# Tuning a minibinder against a fungal HD domain protein

The starting design is an 89-residue minibinder that rests three helices against an HD domain-containing protein from Eurotiales. All structures and binding effects described here come from computer prediction, and none from experiment.

Target sequence: MSDPISEYGFTAVHASAKQLLLSSNNNNNNNSSGLGPSPLSPVSIPVPDTALSKRIQSYAKKHLPEATYNHSMRVYYYGQAIRRYRFAEWSFADETYFLSCLLHDIGTTEENLHATRLSFEFYGGYLALDVLQNGDANAIAPREQAESVAEAIIRHQDLCEVGKITAVGQLVQLATIFGADIRDMYLPA

Starting binder: SSRYRFKSREEAIEFVKKQLAIFGMDTDGVDFSSMTDEEFRDYLESQGAELLDEILKQIFGDDAESVKEQFLADLQAFIDNVVNGYSAQ

Predicted starting complex, target first:
């Protein structure tokens, strides 16, 4: 049983991707035997099936340009594959990471860029707190989960060589390096 | 809209150097300013592919080849966005 800090992804991890990835420690070259097909396949990495996840997926699909939404979904798939293979000790819920991925670029919409003097990361984090905590009772995030998501969004472009960040935030950073945001990027049917 | 907008090629170079340094790649000996845009793109493609291969092996081990095609497509999209981020000016 994980404690709430671990469950919502507040666990402090190294901010440096170099330090995390070039360590020879905890390299699972044997791969998880339960994954089956390609690590990136939707069969291997299903989206969370919760009312909250569905509401946020719908919100992101409605409010983000299609290319940005597809980027956010790729960040989810890539991050979960990376986590399962290399950072299995990062035990936060799939839902918390999914919410972080789908909301991480909400500050970049035309409307939101014009609504604030904050950078899009800070404003996106602020908006995520509101979006996550407003809805039907079975489709809202607990405050701590919403704060973990907001923290990840605020920090997702703050790439550091020293210090610590949250595990969820680090996974968003690692995965966004790989998930290009372009209009014409192919997605498997 | 483009993910990246740079006022100049020099800004794009600084951005790329920072991204490569995150993964420990040393670019101090590289004379980016003497490259044509084609040479710069070729550099990013070759060095990016090498770095990506190493990273995928560290993450996915023996399964790295099974995911490589998808990650290479995203790398190419990243490179296109960087080059287009200053060439459109």
């Amino acid at each position: 049983m994980s404690d709430p800090i671990s469950e919502y992804g507040f666990t402090a991890v190294h901010a440096s991707a170099k330090q995390l990835l070039l360590s020879s420690n905890n390299n699972n070259n044997n791969n998880s035997s339960g994954l089956g097909p390609s690590p990136l396949s939707p069969v291997s990495i299903p989206v969370p099936d919760t009312a909250l996840s569905k509401r946020i997926q719908s919100y992101a699909k409605k409010h983000l340009p299609e290319a940005t939404y597809n980027h956010s979904m790729r960040v989810y798939y890539y991050g979960q594959a990376i986590r399962r293979y290399r950072f299995a000790e990062w035990s936060f819920a799939d839902e918390t990471y999914f919410l972080s991925c789908l909301l991480h670029d909400i500050g970049t919409t035309e409307e939101n860029l014009h609504a604030t003097r904050l950078s899009f990361e800070f404003y996106g984090g602020y908006l995520a707190l509101d979006v996550l905590q407003n809805g039907d009772a079975n489709a809202i995030a607990p405050r701590e989960q919403a704060e973990s998501v907001a923290e990840a969004i605020i920090r997702h472009q703050d790439l550091c060589e020293v210090g610590k960040i949250t595990a969820v935030g680090q996974l968003v950073q690692l995965a966004t390096i790989f998930g290009a945001d372009i209009r014409d990027m192919y997605l498997p049917a | 809209s483009s993910r990246y907008r740079f006022k100049s090629r020099e800004e794009a170079i600084e951005f790329v150097k920072k991204q490569l340094a995150i993964f420990g790649m040393d670019t101090d000996g590289v004379d980016f300013s003497s490259m044509t845009d084609e040479e710069f793109r070729d550099y990013l493609e070759s060095q990016g592919a090498e770095l990506l291969d190493e990273i995928l092996k560290q993450i996915f081990g023996d399964d790295a080849e099974s995911v490589k095609e998808q990650f290479l497509a995203d790398l190419q999209a990243f490179i296109d966005n960087v080059v287009n981020g200053y060439s459109a000016q």

On the binder's helix 1, I22 and F23 lie against target A17, L21, L159 and I177. On helix 2, L52 and I55 meet target F178, while F60 sits against target P39, A81 and Y85. Helix 3 runs past target L40 and Y78, and its D74 forms a salt bridge with target R74. Mutations always refer to the binder, and each trial is compared with the working design, the best one so far.

## Helix 3 and the binder's tail

Trial 1 combines F78→M in helix 3 with G85→S in the tail, for a predicted gain. Neither original residue has a steady contact with the target. The flexible M78 now grazes target I177 and A180, while S85 stays unengaged. Elsewhere, binder R3 adds hydrogen bonds to target H71 and D181. The credit cannot be divided between the mutations, and both enter the working design.

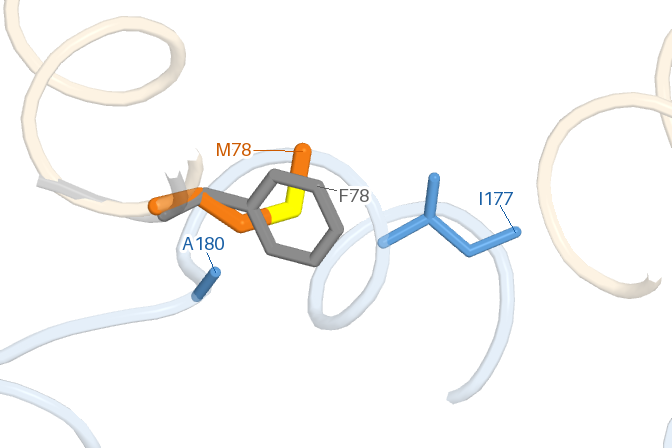
Binder F78→M near target I177 and A180, with the old side chain in gray, the new one in orange and target residues in blue. Throughout, dashed lines are the polar contacts of just the one model drawn; the text counts only contacts that most of the models share.

Trial 2 pairs V67→L with N81→R, both in helix 3, and predicted affinity is lower. V67 lies against target P39 and L40, whereas the longer leucine keeps only P39. N81 hydrogen-bonds to target D181, but arginine finds no lasting partner despite its complementary charge. Either mutation could be responsible, and neither is kept.

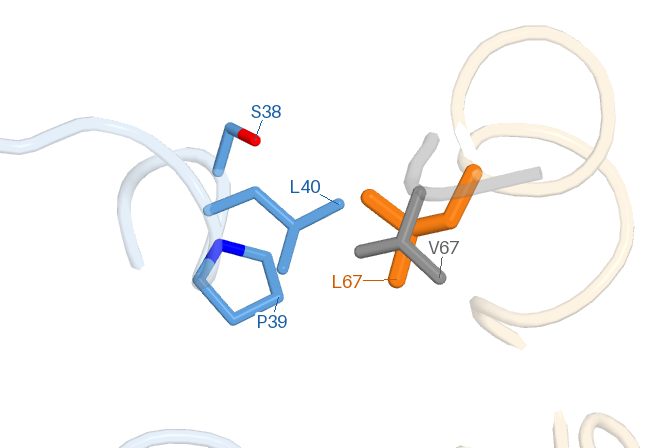
Binder V67→L beside target S38, P39 and L40.

## Around target F178, Y78 and I182

In trial 3, I55→F in helix 2 brings a predicted gain. Isoleucine reaches only target F178, while phenylalanine also reaches L21 and L174. The binder shifts, bringing its F23 and L51 onto target F178 and costing its R3 several polar contacts. The broad ring probably fills this hydrophobic patch more completely. F55 is carried forward.

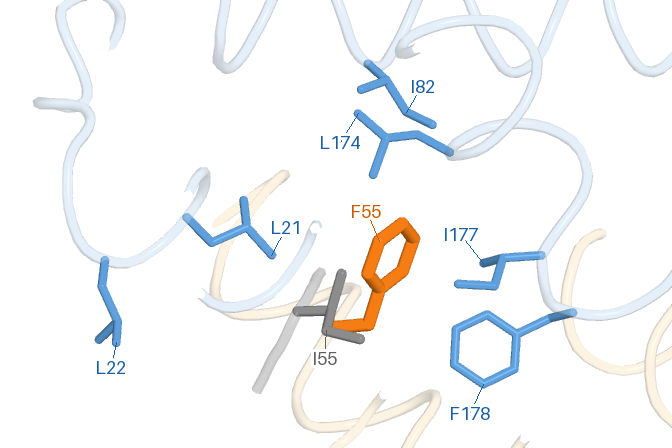
Binder I55→F among target L21, L174 and F178.

Trial 4, F71→M in helix 3, leaves predicted affinity about the same. The ring touches target L40 and Y78, and methionine retains only Y78. A flexible nonpolar chain seems an adequate substitute, but offers no advantage, so F71 stays.

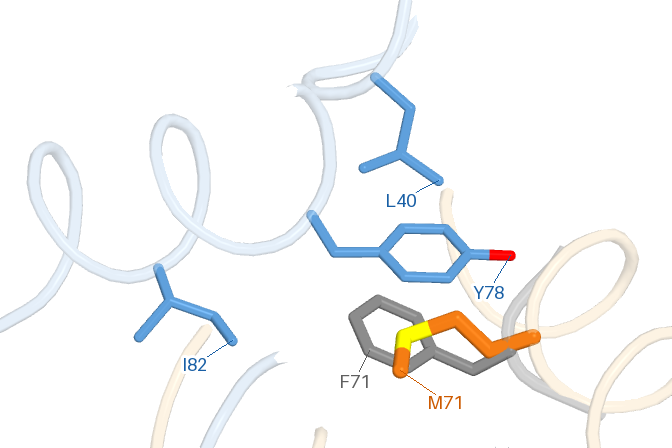
Binder F71→M near target L40, Y78 and I82.

With F15→Y in helix 1, trial 5 is predicted to be neutral. Both rings rest on target I182, and the added hydroxyl picks up no hydrogen bond to the target. The working design keeps F15.

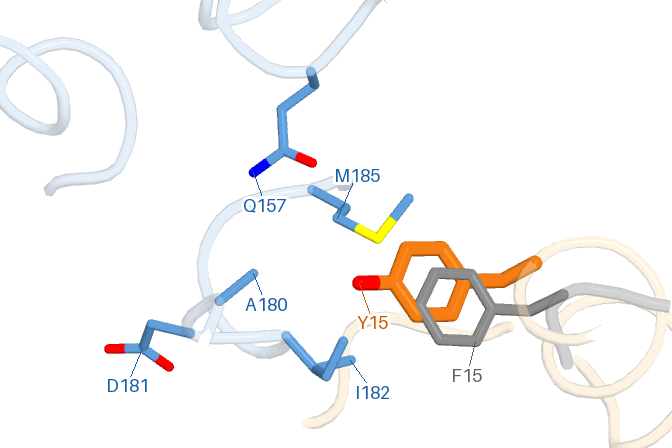
Binder F15→Y near target A180, D181 and I182.

Trial 6 tests G48→L in helix 2, with little predicted change. Leucine only brushes target F178, as glycine does. Binder I22 and M78 gain contacts with target I177 and A180 respectively, but to no clear effect, and the mutation is set aside.

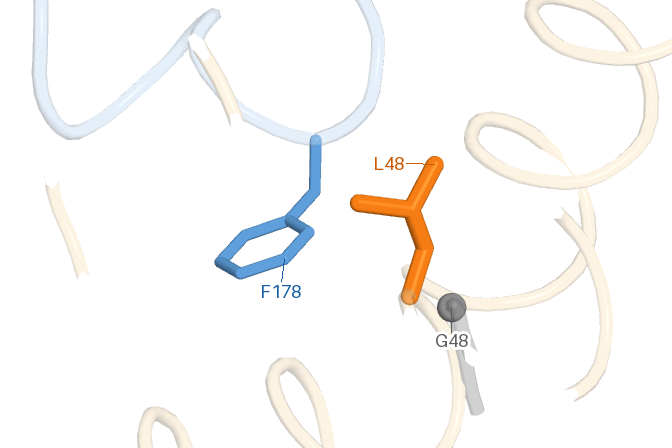
Binder G48→L beside target F178.

Trial 7 makes L52→Y, a turn further along helix 2, and the predicted loss is large. Leucine sits against target F178, but tyrosine holds no steady contact. The binder moves, and its F55 loses target L174. The bulkier, more polar side chain may not fit where leucine does, disturbing the surrounding packing. L52 remains.

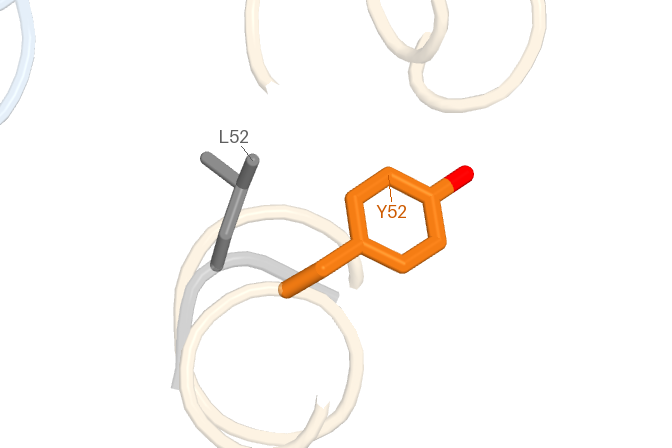
Binder L52→Y, with the old binder laid onto the new pose and no target residue close enough to be drawn.

## Target L159 and Y85, and the binder's N terminus

Predicted affinity is higher in trial 8, which introduces Q19→R in helix 1. Glutamine only skims target L159 and I177. Arginine lies along L159 and hydrogen-bonds to the backbone of I177, while binder M78 settles against target A180. Arginine probably suits this spot because its long stem can cover a nonpolar surface while its tip donates to a backbone carbonyl. R19 joins the working design.

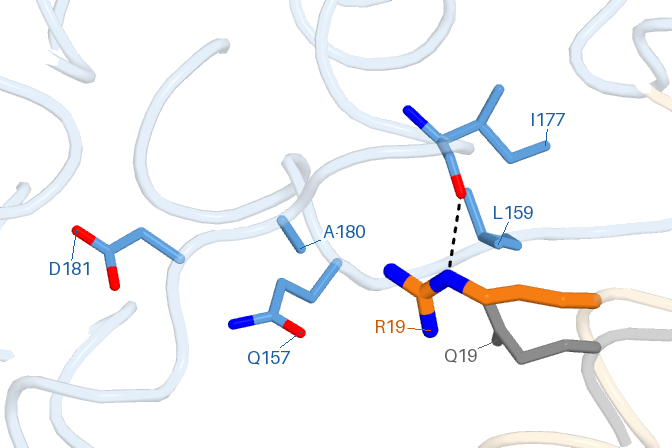
Binder Q19→R near target Q157, L159 and I177.

Trial 9, F60→E in helix 2, produces a large predicted loss. Phenylalanine nestles against target A81, I82 and Y85. The glutamate variant cannot be placed on the target with confidence, so its contacts are unknown. A likely cause is the loss of the ring's packing, made worse by putting a charge against a largely nonpolar surface. F60 is retained.

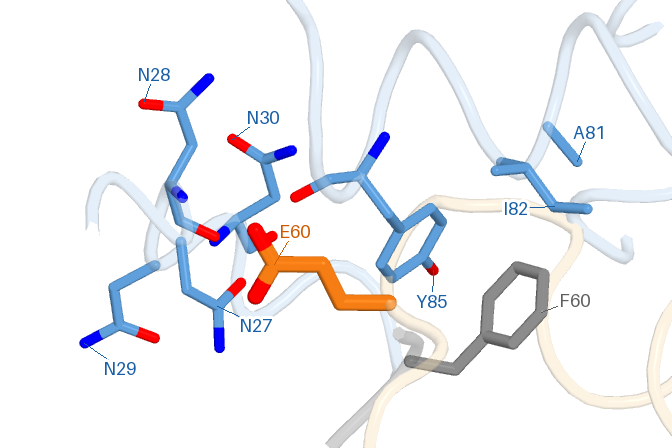
Binder F60→E near target A81, I82 and Y85, with the variant laid onto the earlier design's pose.

In trial 10, R3→V in the N-terminal loop makes no real difference to predicted affinity. By this stage R3 has no stable partner on the target. Valine touches target Y186, but this peripheral contact appears to add little, and it is not adopted.

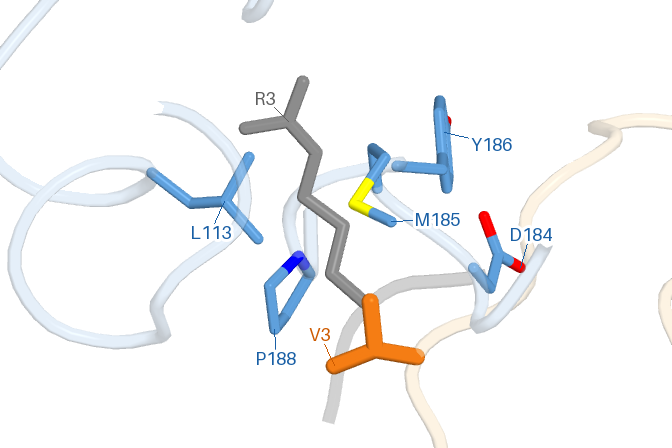
Binder R3→V near target M185, Y186 and P188.

Trial 11 changes the neighboring residue, S2→A, and the prediction holds level. Neither side chain engages the target consistently, so removing the hydroxyl breaks nothing at the interface. S2 stays.

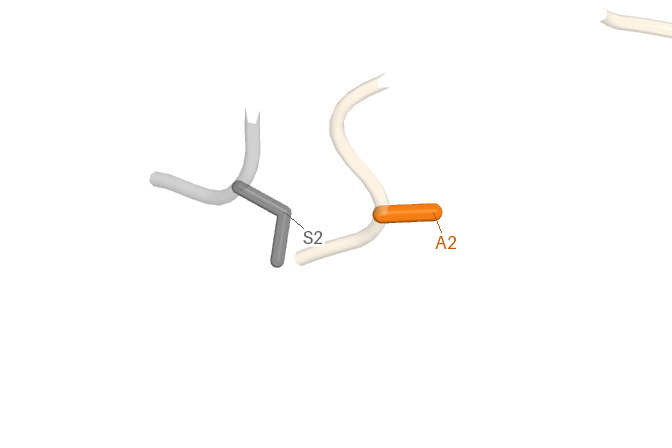
Binder S2→A, with the old binder laid onto the new pose and no target residue near enough to be drawn.

## Helix 2 and the edges of the interface

Trial 12 tries F55→V and gives a predicted loss. In the working design, F55 spans target L21, I82, L174 and F178. Valine reaches only F178, as the original isoleucine did. Binder F23 and F71 pick up contacts with target L21 and F178 respectively, but these apparently cannot replace the ring. Valine is dropped.

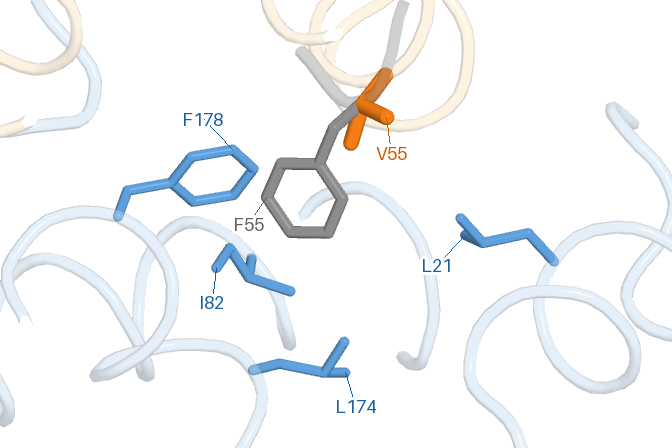
Binder F55→V among target L21, I82, L174 and F178.

For F60→L, in trial 13, predicted affinity is far lower. Leucine keeps target A81 and I82 but misses Y85. The binder shifts, and its D63 loses both its packing and its hydrogen bond with target Y85. Together with the glutamate result, this suggests that the site needs the size and shape of the ring, and that being hydrophobic is not enough. F60 stays.

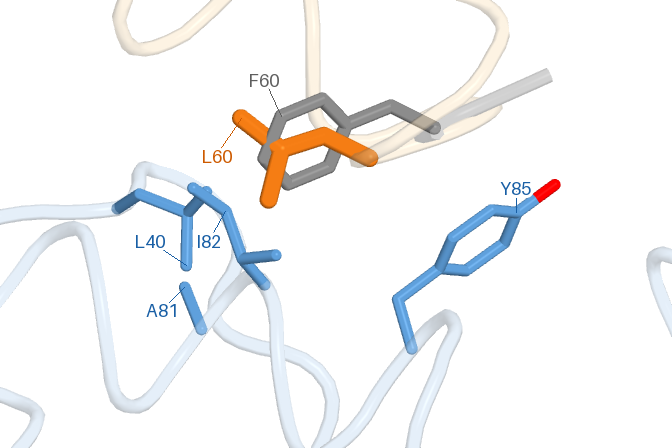
Binder F60→L beside target A81, I82 and Y85.

Trial 14 places S66→K in helix 3, with essentially no predicted change. Serine hardly reaches target P39. Lysine stretches along target G34, S38 and P39 and hydrogen-bonds to the backbones of G34 and G36. This glycine-rich loop is probably mobile, so the cost of holding it still may cancel the new contacts. The lysine is not kept.

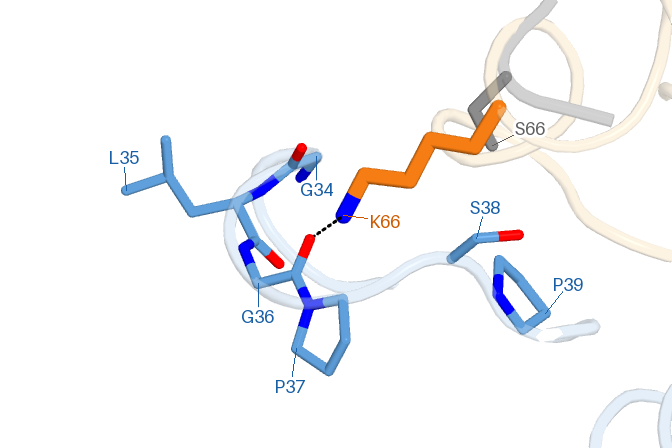
Binder S66→K along the target loop from G34 to P39.

Trial 15 combines S2→A with Y4→R in the N-terminal loop, and predicted affinity is about unchanged. A2 again makes no steady contact. Position 4 trades a glancing touch on target Y186 for packing on I182. Since S2→A is neutral alone, Y4→R probably does little too, and neither goes forward.

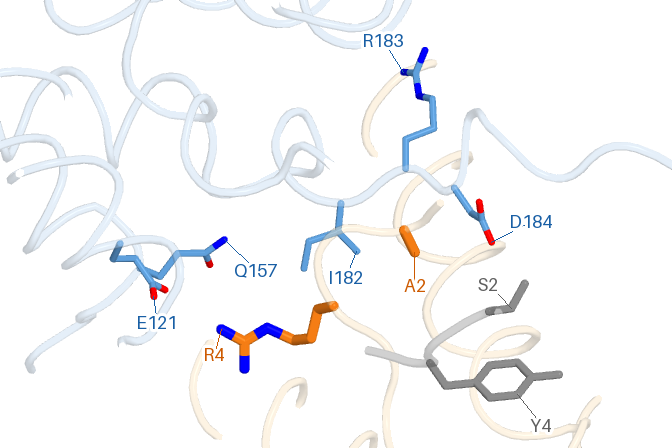
Binder Y4→R and S2→A, with target I182, R183 and D184 drawn and the old binder laid onto the new pose.

R3→W, in trial 16, also comes out even in the prediction. Tryptophan lies against target H114 and L187, where arginine has no lasting contact. With both a small and a large nonpolar residue making no difference, this position seems to contribute little. R3 remains.

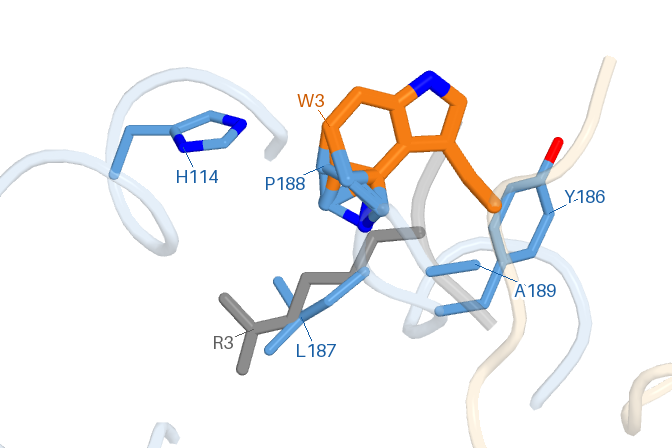
Binder R3→W near target H114, Y186 and L187, with the old binder laid onto the new pose.

Trial 17 makes F55→T, and predicted affinity falls. Threonine holds target F178 but gives up L21, I82 and L174, while binder M78 loses target F178 and A180. Because the similarly sized, nonpolar valine also fares worse, short reach is a likelier explanation than the hydroxyl. The mutation is discarded.

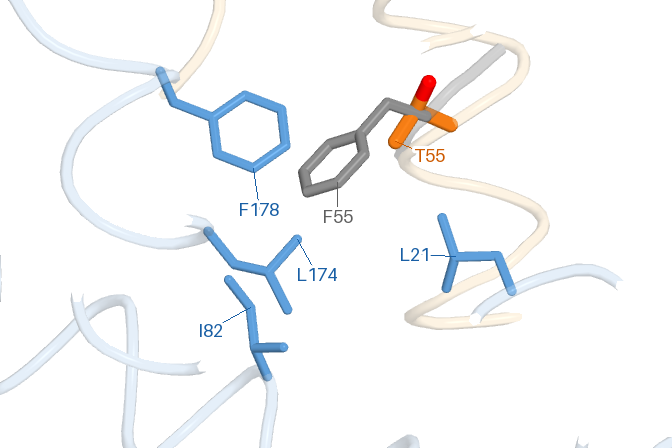
Binder F55→T among target L21, I82, L174 and F178.

A predicted loss follows F55→M in trial 18. Methionine is long and hydrophobic, yet it too touches only target F178, and the binder shifts. Length alone does not seem to replace the breadth of a flat ring, so F55 is retained.

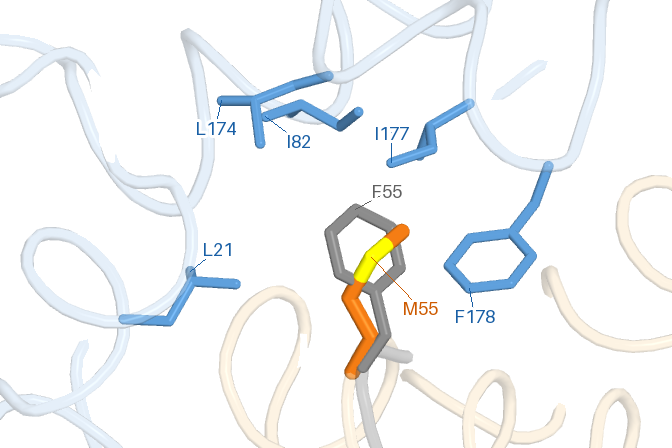
Binder F55→M near target L21, L174, I177 and F178.

## The assembled interface

The best design overall is the one from trial 8, carrying Q19→R, I55→F, F78→M and G85→S. Its predicted affinity is far higher than that of the starting design, and its interface is modelled with confidence.

Final binder: SSRYRFKSREEAIEFVKKRLAIFGMDTDGVDFSSMTDEEFRDYLESQGAELLDEFLKQIFGDDAESVKEQFLADLQAMIDNVVNSYSAQ

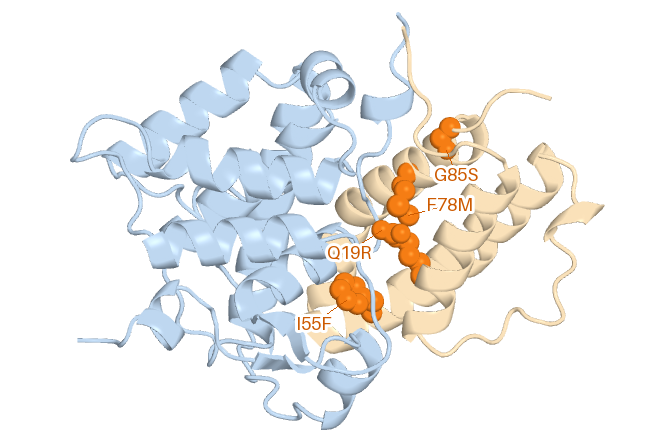
The whole final complex, with the target in pale blue, the binder in pale orange and the side chains that differ from the start as orange spheres.

## What this target wants from a binder

The predictions favor well-fitted hydrophobic side chains on binder helix 2. Position 55 does best with phenylalanine, which bridges target L21, I82, L174 and F178 where isoleucine, valine, threonine and methionine reach only F178. Position 60 also favors phenylalanine, against target A81, I82 and Y85, and position 52 prefers leucine to tyrosine beside target F178.

Around this core, the predictions favor arginine at binder position 19, packing on target L159 and bonding to the backbone of I177. Binder M78 lies over target F178, G179 and A180, though its benefit is seen only together with S85. Binder D63 and D74 supply polar contacts to target Y85, R74 and Y78, but no trial tests them directly.

The changes to avoid, according to the predictions, are glutamate or leucine at binder position 60, tyrosine at 52, smaller or more flexible residues at 55, and the pairing of L67 with R81. Extra contacts from the binder's N terminus, or with the target's glycine-rich loop, bring no clear predicted gain.